# Editing a nanobody against a ParB/Sulfiredoxin domain-containing protein

The target is a bacterial ParB/Sulfiredoxin domain-containing protein, possibly just one domain of it. The site spans its N-terminal strands, a loop, neighbouring helices and its C-terminal end.

Target sequence: MEQKYQIGTISGKIIWDVEKIQKDISQYVIKEYNTFQLLEENPFYGNEQYAMSTDISIPLIVVELKKGKEKLIDGNHRLFKANKSGHKTIAAHYLSEEEHKKYIVEYDEKLYEKIVEEF

The binder is a 125-residue nanobody, numbered sequentially along its chain rather than by an antibody scheme.

Starting sequence: QVQLVESGGGSVQAGGSLRLSCAASGSTSNIQMLGWFRQAPGKEREGVAALYIPSGRTYYANSVKGRFTVSLDNAKNTVYLQMNSLKPEDTALYYCAALVYTDDGGRVFRLEWYWGQGTQVTVSA

A model of the two together, with the target as the first chain:
């Protein structure tokens, strides 16, 4: 189960090794998020029927791309279910800008900054 | 699968305008970005302009800001690139590209690129 998450812009992709994050997950604080707002900022494109079978008690994973800009990188299906089921808040592990970068596959600082600005 | 077909390329003199079109067909519901890349002879392919879906944000390379405009006609599944004030350095093969979210049974999330075959733009001095 080599789970990865990706975002992309015209300049390229950022790819997180989510499996590696999950092995370390106890190191990262849990924050509560407004479910509707988080889903608005991280729209769902997955299979809705499958999403309704997921366990929303498992915290999501959110990273700080830069000051004032966060991204959901795990739990897209759980977030969808929580919103559809009327849960107003949902828990997520939070990784700061410095913390999540070590999980980026083939990290390149200049490319990262360009993609984050474009995203 | 997503298929992209470009049109609208051609030759113009410096200062002129062209409008490129890219019709998207197939599985288009999961497109996260529609955009334009270009490749001049002897150079690496570079990003020109993009429209990010569903946010509606646009991106433009510094070399084209203020001159090029990307837009989307949802009814036709067609993205456009309006190119004004063209310069000889805009000469290139222009590619439409899509970045598409792939959901493998709801457990695997991947972004995959899809490319058109390209349309030539030539700008004479």
């Amino acid at each position: 189960m080599e789970q990865k998450y990706q975002i992309g812009t015209i300049s390229g992709k950022i790819i997180w090794d989510v499996e590696k994050i999950q092995k370390d997950i106890s190191q990262y604080v849990i924050k509560e998020y407004n479910t509707f707002q988080l889903l608005e900022e991280n729209p769902f494109y997955g299979n809705e029927q499958y999403a309704m079978s997921t366990d929303i008690s498992i915290p999501l994973i959110v990273v700080e791309l830069k000051k004032g800009k966060e991204k959901l990188i795990d739990g897209n299906h759980r977030l969808f279910k929580a919103n559809k089921s009327g849960h107003k808040t949902i828990a997520a592990h939070y990784l700061s800008e410095e913390e999540h970068k070590k999980y980026i596959v083939e990290y390149d600082e200049k490319l990262y900054e360009k993609i984050v600005e474009e995203f | 699968q997503v298929q992209l077909v470009e049109s609208g390329g051609g030759s113009v003199q410096a200062g002129g305008s062209l409008r490129l079109s890219c019709a998207a067909s197939g599985s288009t519901s999961n497109i996260q970005m529609l955009g334009w890349f270009r490749q001049a002879p002897g150079k690496e392919r570079e990003g020109v302009a993009a429209l990010y879906i569903p946010s509606g944000r646009t991106y433009y390379a510094n070399s084209v800001k203020g001159r090029f405009t990307v837009s989307l006609d949802n009814a036709k599944n067609t993205v456009y690139l309006q190119m004004n004030s063209l310069k000889p350095e805009d000469t290139a093969l222009y590619y439409c590209a899509a970045l598409v979210y792939t959901d493998d049974g709801g457990r695997v999330f991947r972004l995959e690129w899809y490319w058109g075959q390209g349309t030539q733009v030539t700008v004479s001095a």

All structures and effects here come from comparing computed models, not from measurement. Each variant is built on and compared with the best design so far, called the template. Edits are always to the binder.

## D103Y and F109Y

In CDR3, Asp103 lies against target Gly46 and hydrogen-bonds to the Asn47 backbone, while Phe109 touches target Tyr5. Predicted binding for this variant is roughly level with the template, which stays.

Tyr103 contacts Gly46 and Asn47 without the hydrogen bond, and Tyr109 reaches Tyr5, Gly46, Asn76 and His77. Binder Gln32 and Met33 each lose a contact, so gains and losses may cancel.

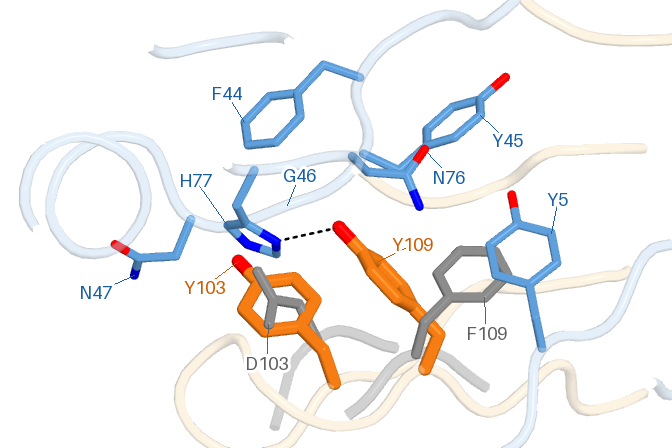
D103Y and F109Y near target Tyr5, Gly46, Asn47 and His77, with old side chains gray, new ones orange and target residues blue. Only one of the repeated predictions is pictured each time, with dashes for its possible hydrogen bonds; the text follows the consensus of the predictions, so the two can differ.

## P54V and V108M

Pro54 in CDR2 rests on target Pro43, and Val108 in CDR3 has no consistent partner. The model says the pair strengthens the interface, and this variant becomes the template.

Val54 touches both Pro43 and Tyr45, while Met108 grazes target Glu2 and Lys4. Added nonpolar contact could explain the gain, but neither edit is isolated.

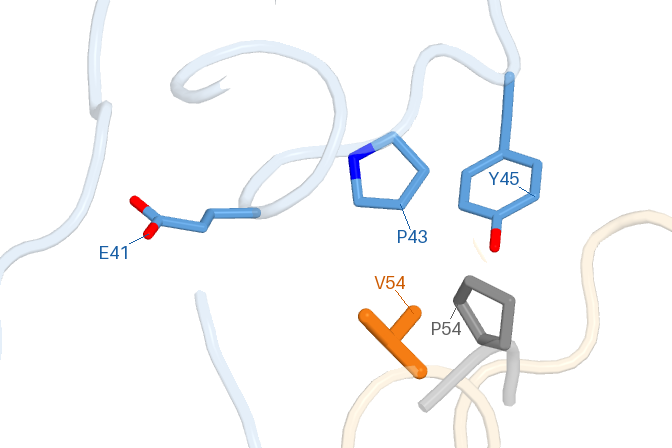
P54V beside target Glu41, Pro43 and Tyr45.

## D103E

Asp103 now touches target Gly46 and hydrogen-bonds to His77 and the Asn47 backbone. With D103E, predicted binding stays about put, and so does the template.

Glu103 keeps both bonds and adds packing against Asn47. Either length of acidic side chain appears to serve.

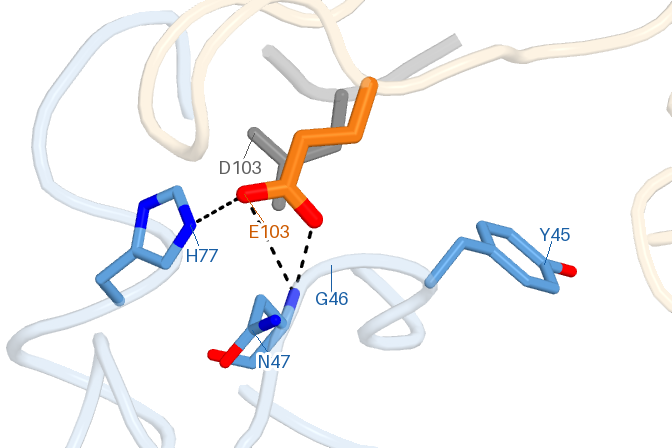
D103E among target Tyr45, Gly46, Asn47 and His77.

## L111Y

Leu111 in CDR3 nestles against target Gln6, Ile7 and Lys13, and its backbone hydrogen-bonds to Gln6 and Lys13. As I read the prediction, L111Y is a large loss for binding, and it is discarded.

The variant cannot be placed reliably on the target. A bulky ring may not fit where the backbone approaches so closely.

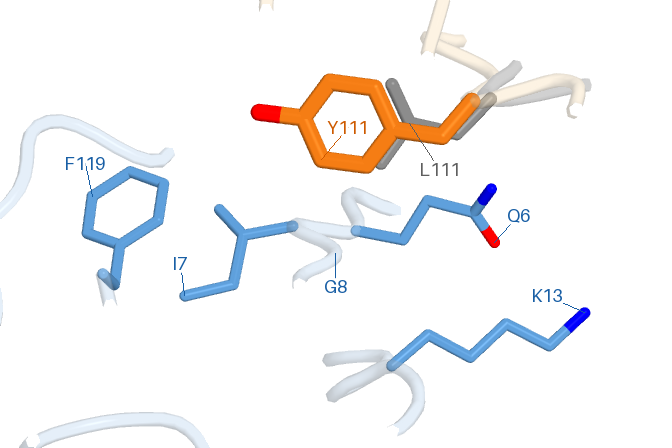
L111Y with target Gln6, Ile7, Gly8 and Lys13.

## Y59W and L99F

Tyr59 in CDR2 contacts target Ile10 and Glu118, and Leu99 in CDR3 sits on target Gly8. Computed binding falls relative to the template, which is retained.

Trp59 keeps both partners and adds a hydrogen bond to Glu118, while Phe99 extends to Lys13. These added contacts do not explain the loss, though either larger ring could crowd the interface.

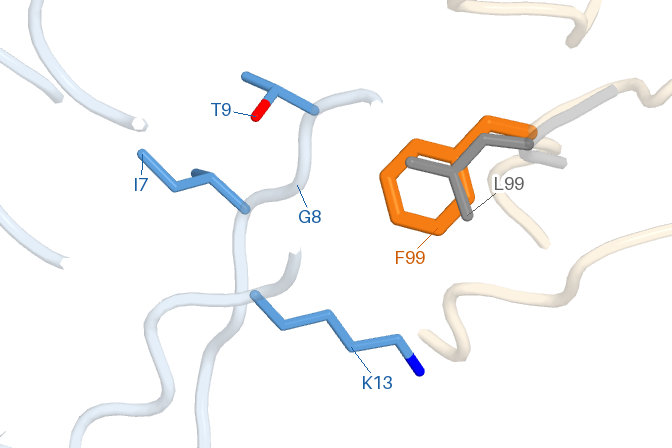
L99F near target Ile7, Gly8, Thr9 and Lys13.

## Y59R and G105L

Tyr59 touches target Ile10 and Glu118, while Gly105 in CDR3 only brushes target Tyr50. The model says these edits weaken the interface, so neither is kept.

Arg59 bonds to the Glu118 backbone but leaves Ile10, and Leu105 remains marginal. Binder Met33 gains target Thr9, but binder Tyr52 loses Thr9 and its hydrogen bond to the Ile10 backbone, a plausible cost.

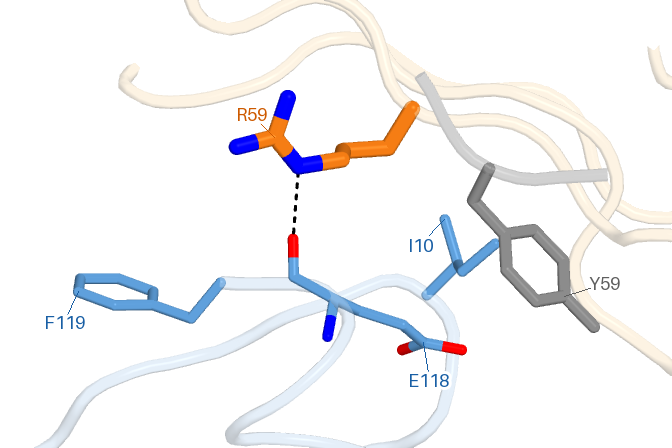
Y59R beside target Ile10, Glu118 and Phe119.

## M33N and Y59H

Met33 in CDR1 shares target Ile10 with Tyr59, which also touches Glu118. Predicted binding goes down with this pair, and the template stands.

Asn33 bonds to the target Gly8 backbone and His59 to Glu118, but both leave Ile10. Binder Leu111 also loses its bond to Gln6. The new polar contacts may not repay uncovering a hydrophobic side chain.

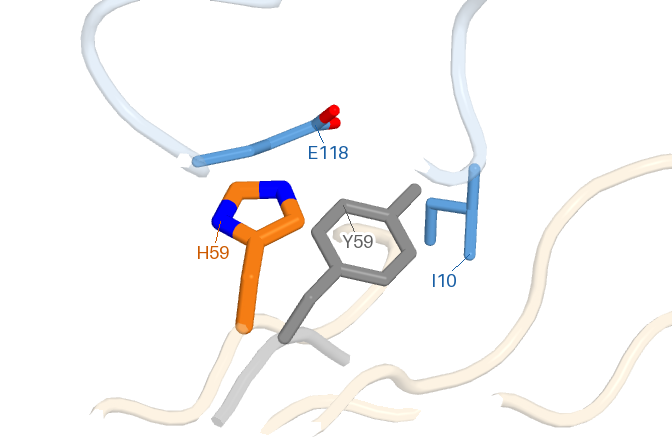
Y59H next to target Ile10 and Glu118.

## Y52W and M108I

Tyr52 in CDR2 lies against target Thr9 and hydrogen-bonds to the Ile10 backbone, while Met108 skims target Glu2 and Lys4. I read this variant as a predicted loss for binding, and it is dropped.

Trp52 retains Thr9 but not the bond, Ile108 has no lasting contact, and binder Met33 leaves Ile10. The missing tyrosine hydroxyl is one possible cause.

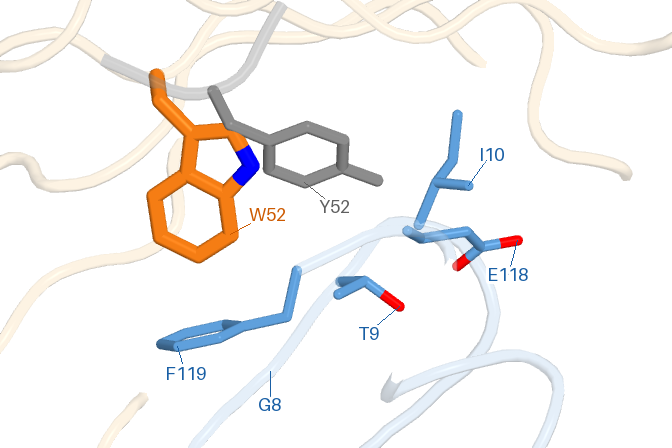
Y52W with target Thr9, Ile10, Glu118 and Phe119.

## R110S

Arg110 in CDR3 makes only glancing contact with target Gln6. Modelled binding for R110S is near parity with the template, which is unchanged.

Ser110 is equally peripheral, suggesting that this side chain contributes little. Binder Leu111 loses its bond to Gln6 without evident cost.

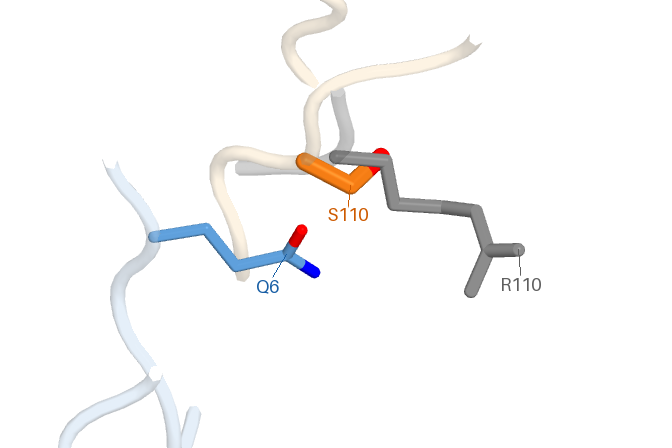
R110S beside target Gln6.

## L99I

Leu99 rests on target Gly8. The model says L99I leaves the interface about as strong, and the edit is not adopted.

Ile99 adds contact with Thr9, while binder Leu111 loses both backbone bonds. These changes may offset each other, or those bonds may matter little.

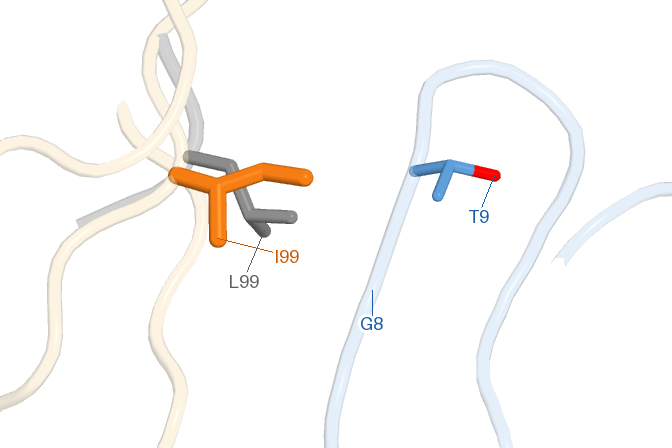
L99I against target Gly8 and Thr9.

## Y59S

Tyr59 spans target Ile10 and Glu118. With Y59S, predicted binding goes up, giving a new template.

Ser59 touches only Glu118. Binder Met33 regains target Thr9, while binder Gln32 leaves target Tyr45. The contacts offer no clear explanation, but a small residue may let CDR2 settle better, consistent with the losses for variants carrying Trp, Arg or His here.

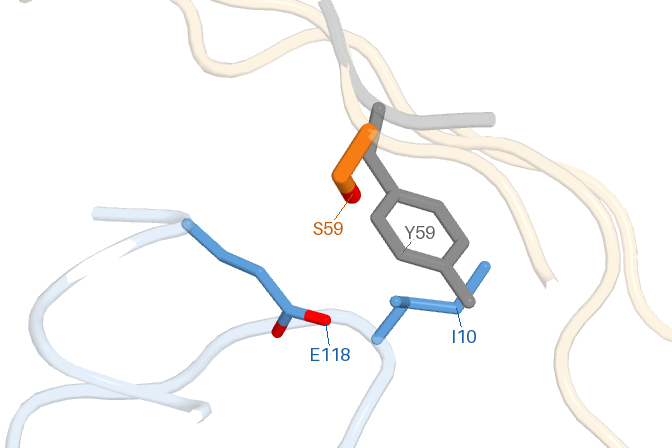
Y59S near target Ile10 and Glu118.

## R57M and Y101F

Arg57 in CDR2 hydrogen-bonds to the target Phe119 backbone and sits near the like-charged Lys69. Tyr101 in CDR3 contacts target Tyr45 and bonds to the Gln6 backbone. To my eye, the prediction is a large loss for binding, and the template holds.

No trustworthy bound arrangement emerges. Both edits remove hydrogen-bonding groups, so either could be responsible.

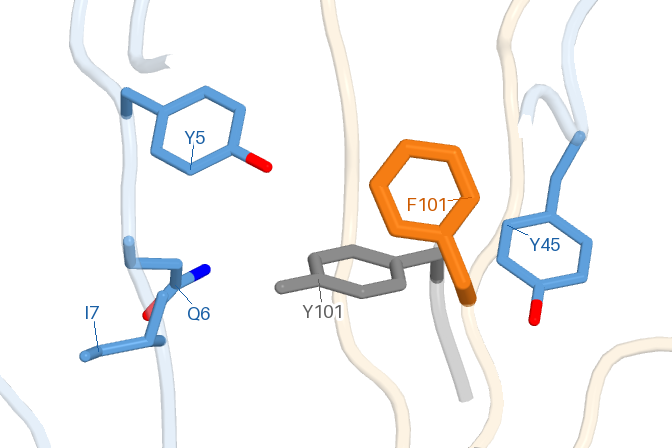
Y101F with target Tyr5, Gln6, Ile7 and Tyr45.

## R57N and D103E

Arg57 bonds to the target Phe119 backbone close to Lys69, and Asp103 engages target Gly46, Asn47 and His77. Computed binding shows a gain, and both edits enter the template.

Asn57 preserves the Phe119 bond without a positive charge beside Lys69. Glu103 again keeps its bonds and adds packing on Asn47. Since D103E alone was about neutral on an earlier template, relief of charge repulsion at 57 is the likelier cause.

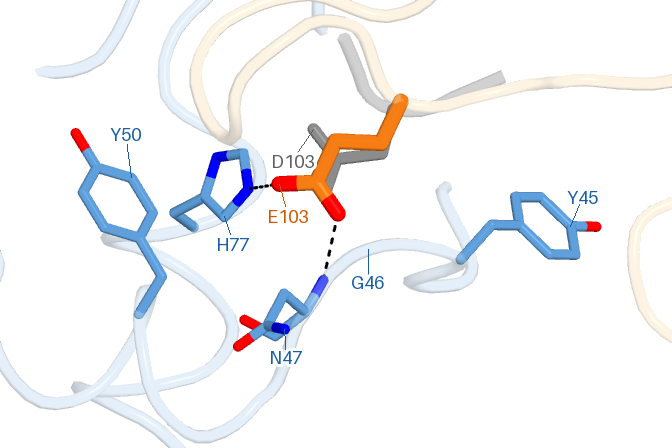
D103E near target Gly46, Asn47, Tyr50 and His77.

## N57M

Asn57 hydrogen-bonds to the target Phe119 backbone. The model says N57M greatly weakens the interface, so Asn stays.

As with the earlier Met57 variant, the binder's placement is uncertain. Methionine also avoids the repulsion but lacks the hydrogen-bond donor that Arg and Asn share, which suggests that this bond matters.

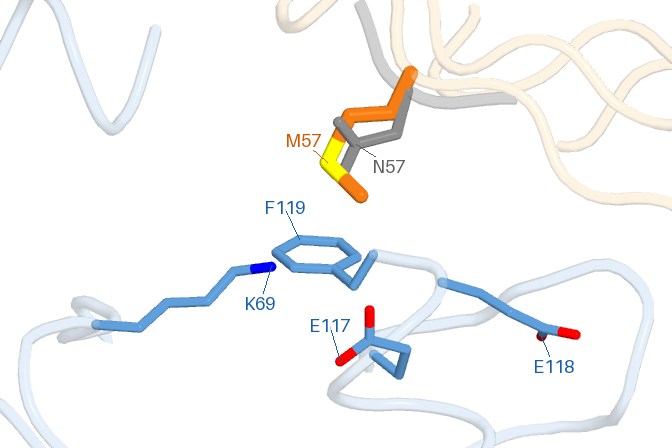
N57M laid onto the earlier design's pose, near target Lys69, Glu117, Glu118 and Phe119.

## Y52W

Tyr52 now touches target Thr9 and Glu118 and bonds to the Ile10 backbone. With Y52W alone, predicted binding drops sharply, and the edit is rejected.

Trp52 contacts Thr9 and Phe119 and again lacks the bond. Binder Ala50 leaves Ile10, Asn57 loses its Phe119 bond, and Glu103 loses its packing on Asn47. The larger ring seems to displace its neighbours.

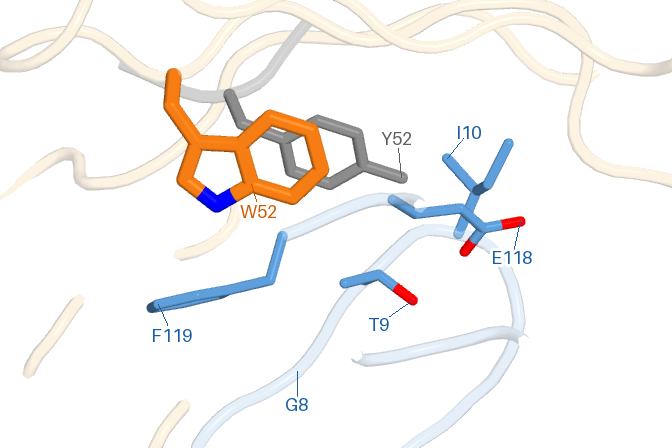
Y52W among target Gly8, Thr9, Ile10, Glu118 and Phe119.

## V54P and F109K

Val54 touches target Pro43, and Phe109 is surrounded by target Phe44, Tyr45, Gly46, Asn76 and His77. I see a large predicted loss for binding, and the template remains.

Pro54 keeps Pro43, but Lys109 reaches only Tyr5 and Asn76. Binder Tyr101 also picks up Tyr5. Putting a charge in place of the ring in this aromatic pocket probably hurts, though V54P may contribute.

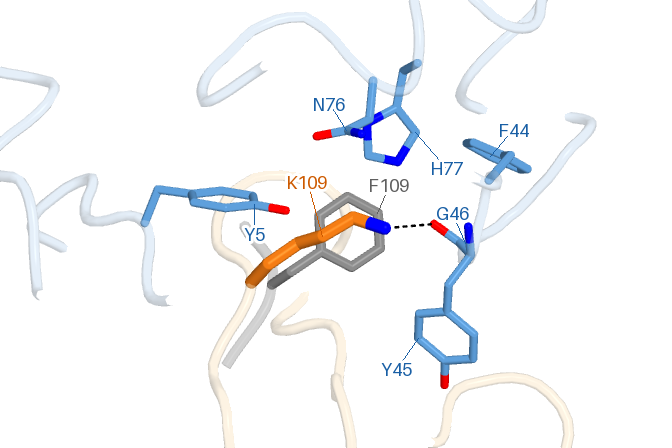
F109K with target Tyr5, Phe44, Tyr45, Asn76 and His77.

## The resulting design

The best design carries P54V, R57N, Y59S, D103E and V108M. Its predicted binding is far better than the start's, and its interface is modelled with confidence.

Final sequence: QVQLVESGGGSVQAGGSLRLSCAASGSTSNIQMLGWFRQAPGKEREGVAALYIVSGNTSYANSVKGRFTVSLDNAKNTVYLQMNSLKPEDTALYYCAALVYTEDGGRMFRLEWYWGQGTQVTVSA

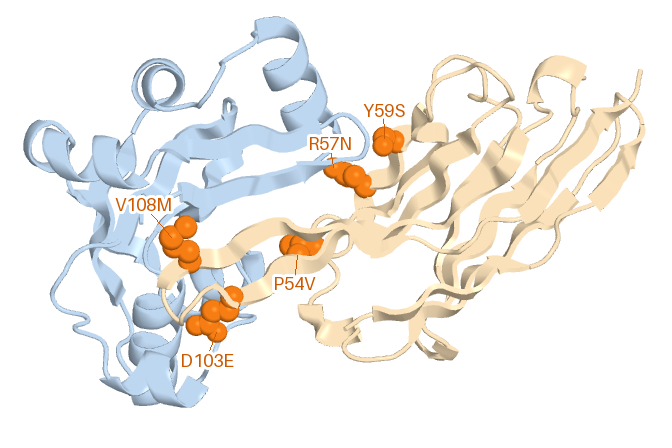
The whole complex, with the target pale blue, the binder pale orange and side chains that differ from the start as orange spheres.

## What this target wants

In CDR2, the predictions favor Tyr52 bonding to the target Ile10 backbone, a neutral hydrogen-bond donor at 57 for the Phe119 backbone, and a small residue at 59. Binder Met33, Phe37 and Ala50 provide nonpolar cover for Ile10.

In CDR3, they favor leucine at 111 against target Gln6 and Ile7, and an aromatic ring at 109 near Phe44, Tyr45 and His77. Leu or Ile serves at 99, and Asp or Glu at 103 bonds to Asn47 and His77. Val54 and Met108 are favored as a pair, while 110 tolerates serine.

The predictions argue against Trp52, Met57 and Tyr111. On evidence from paired edits, they also discourage Lys109, large residues at 59 and positive charge beside target Lys69.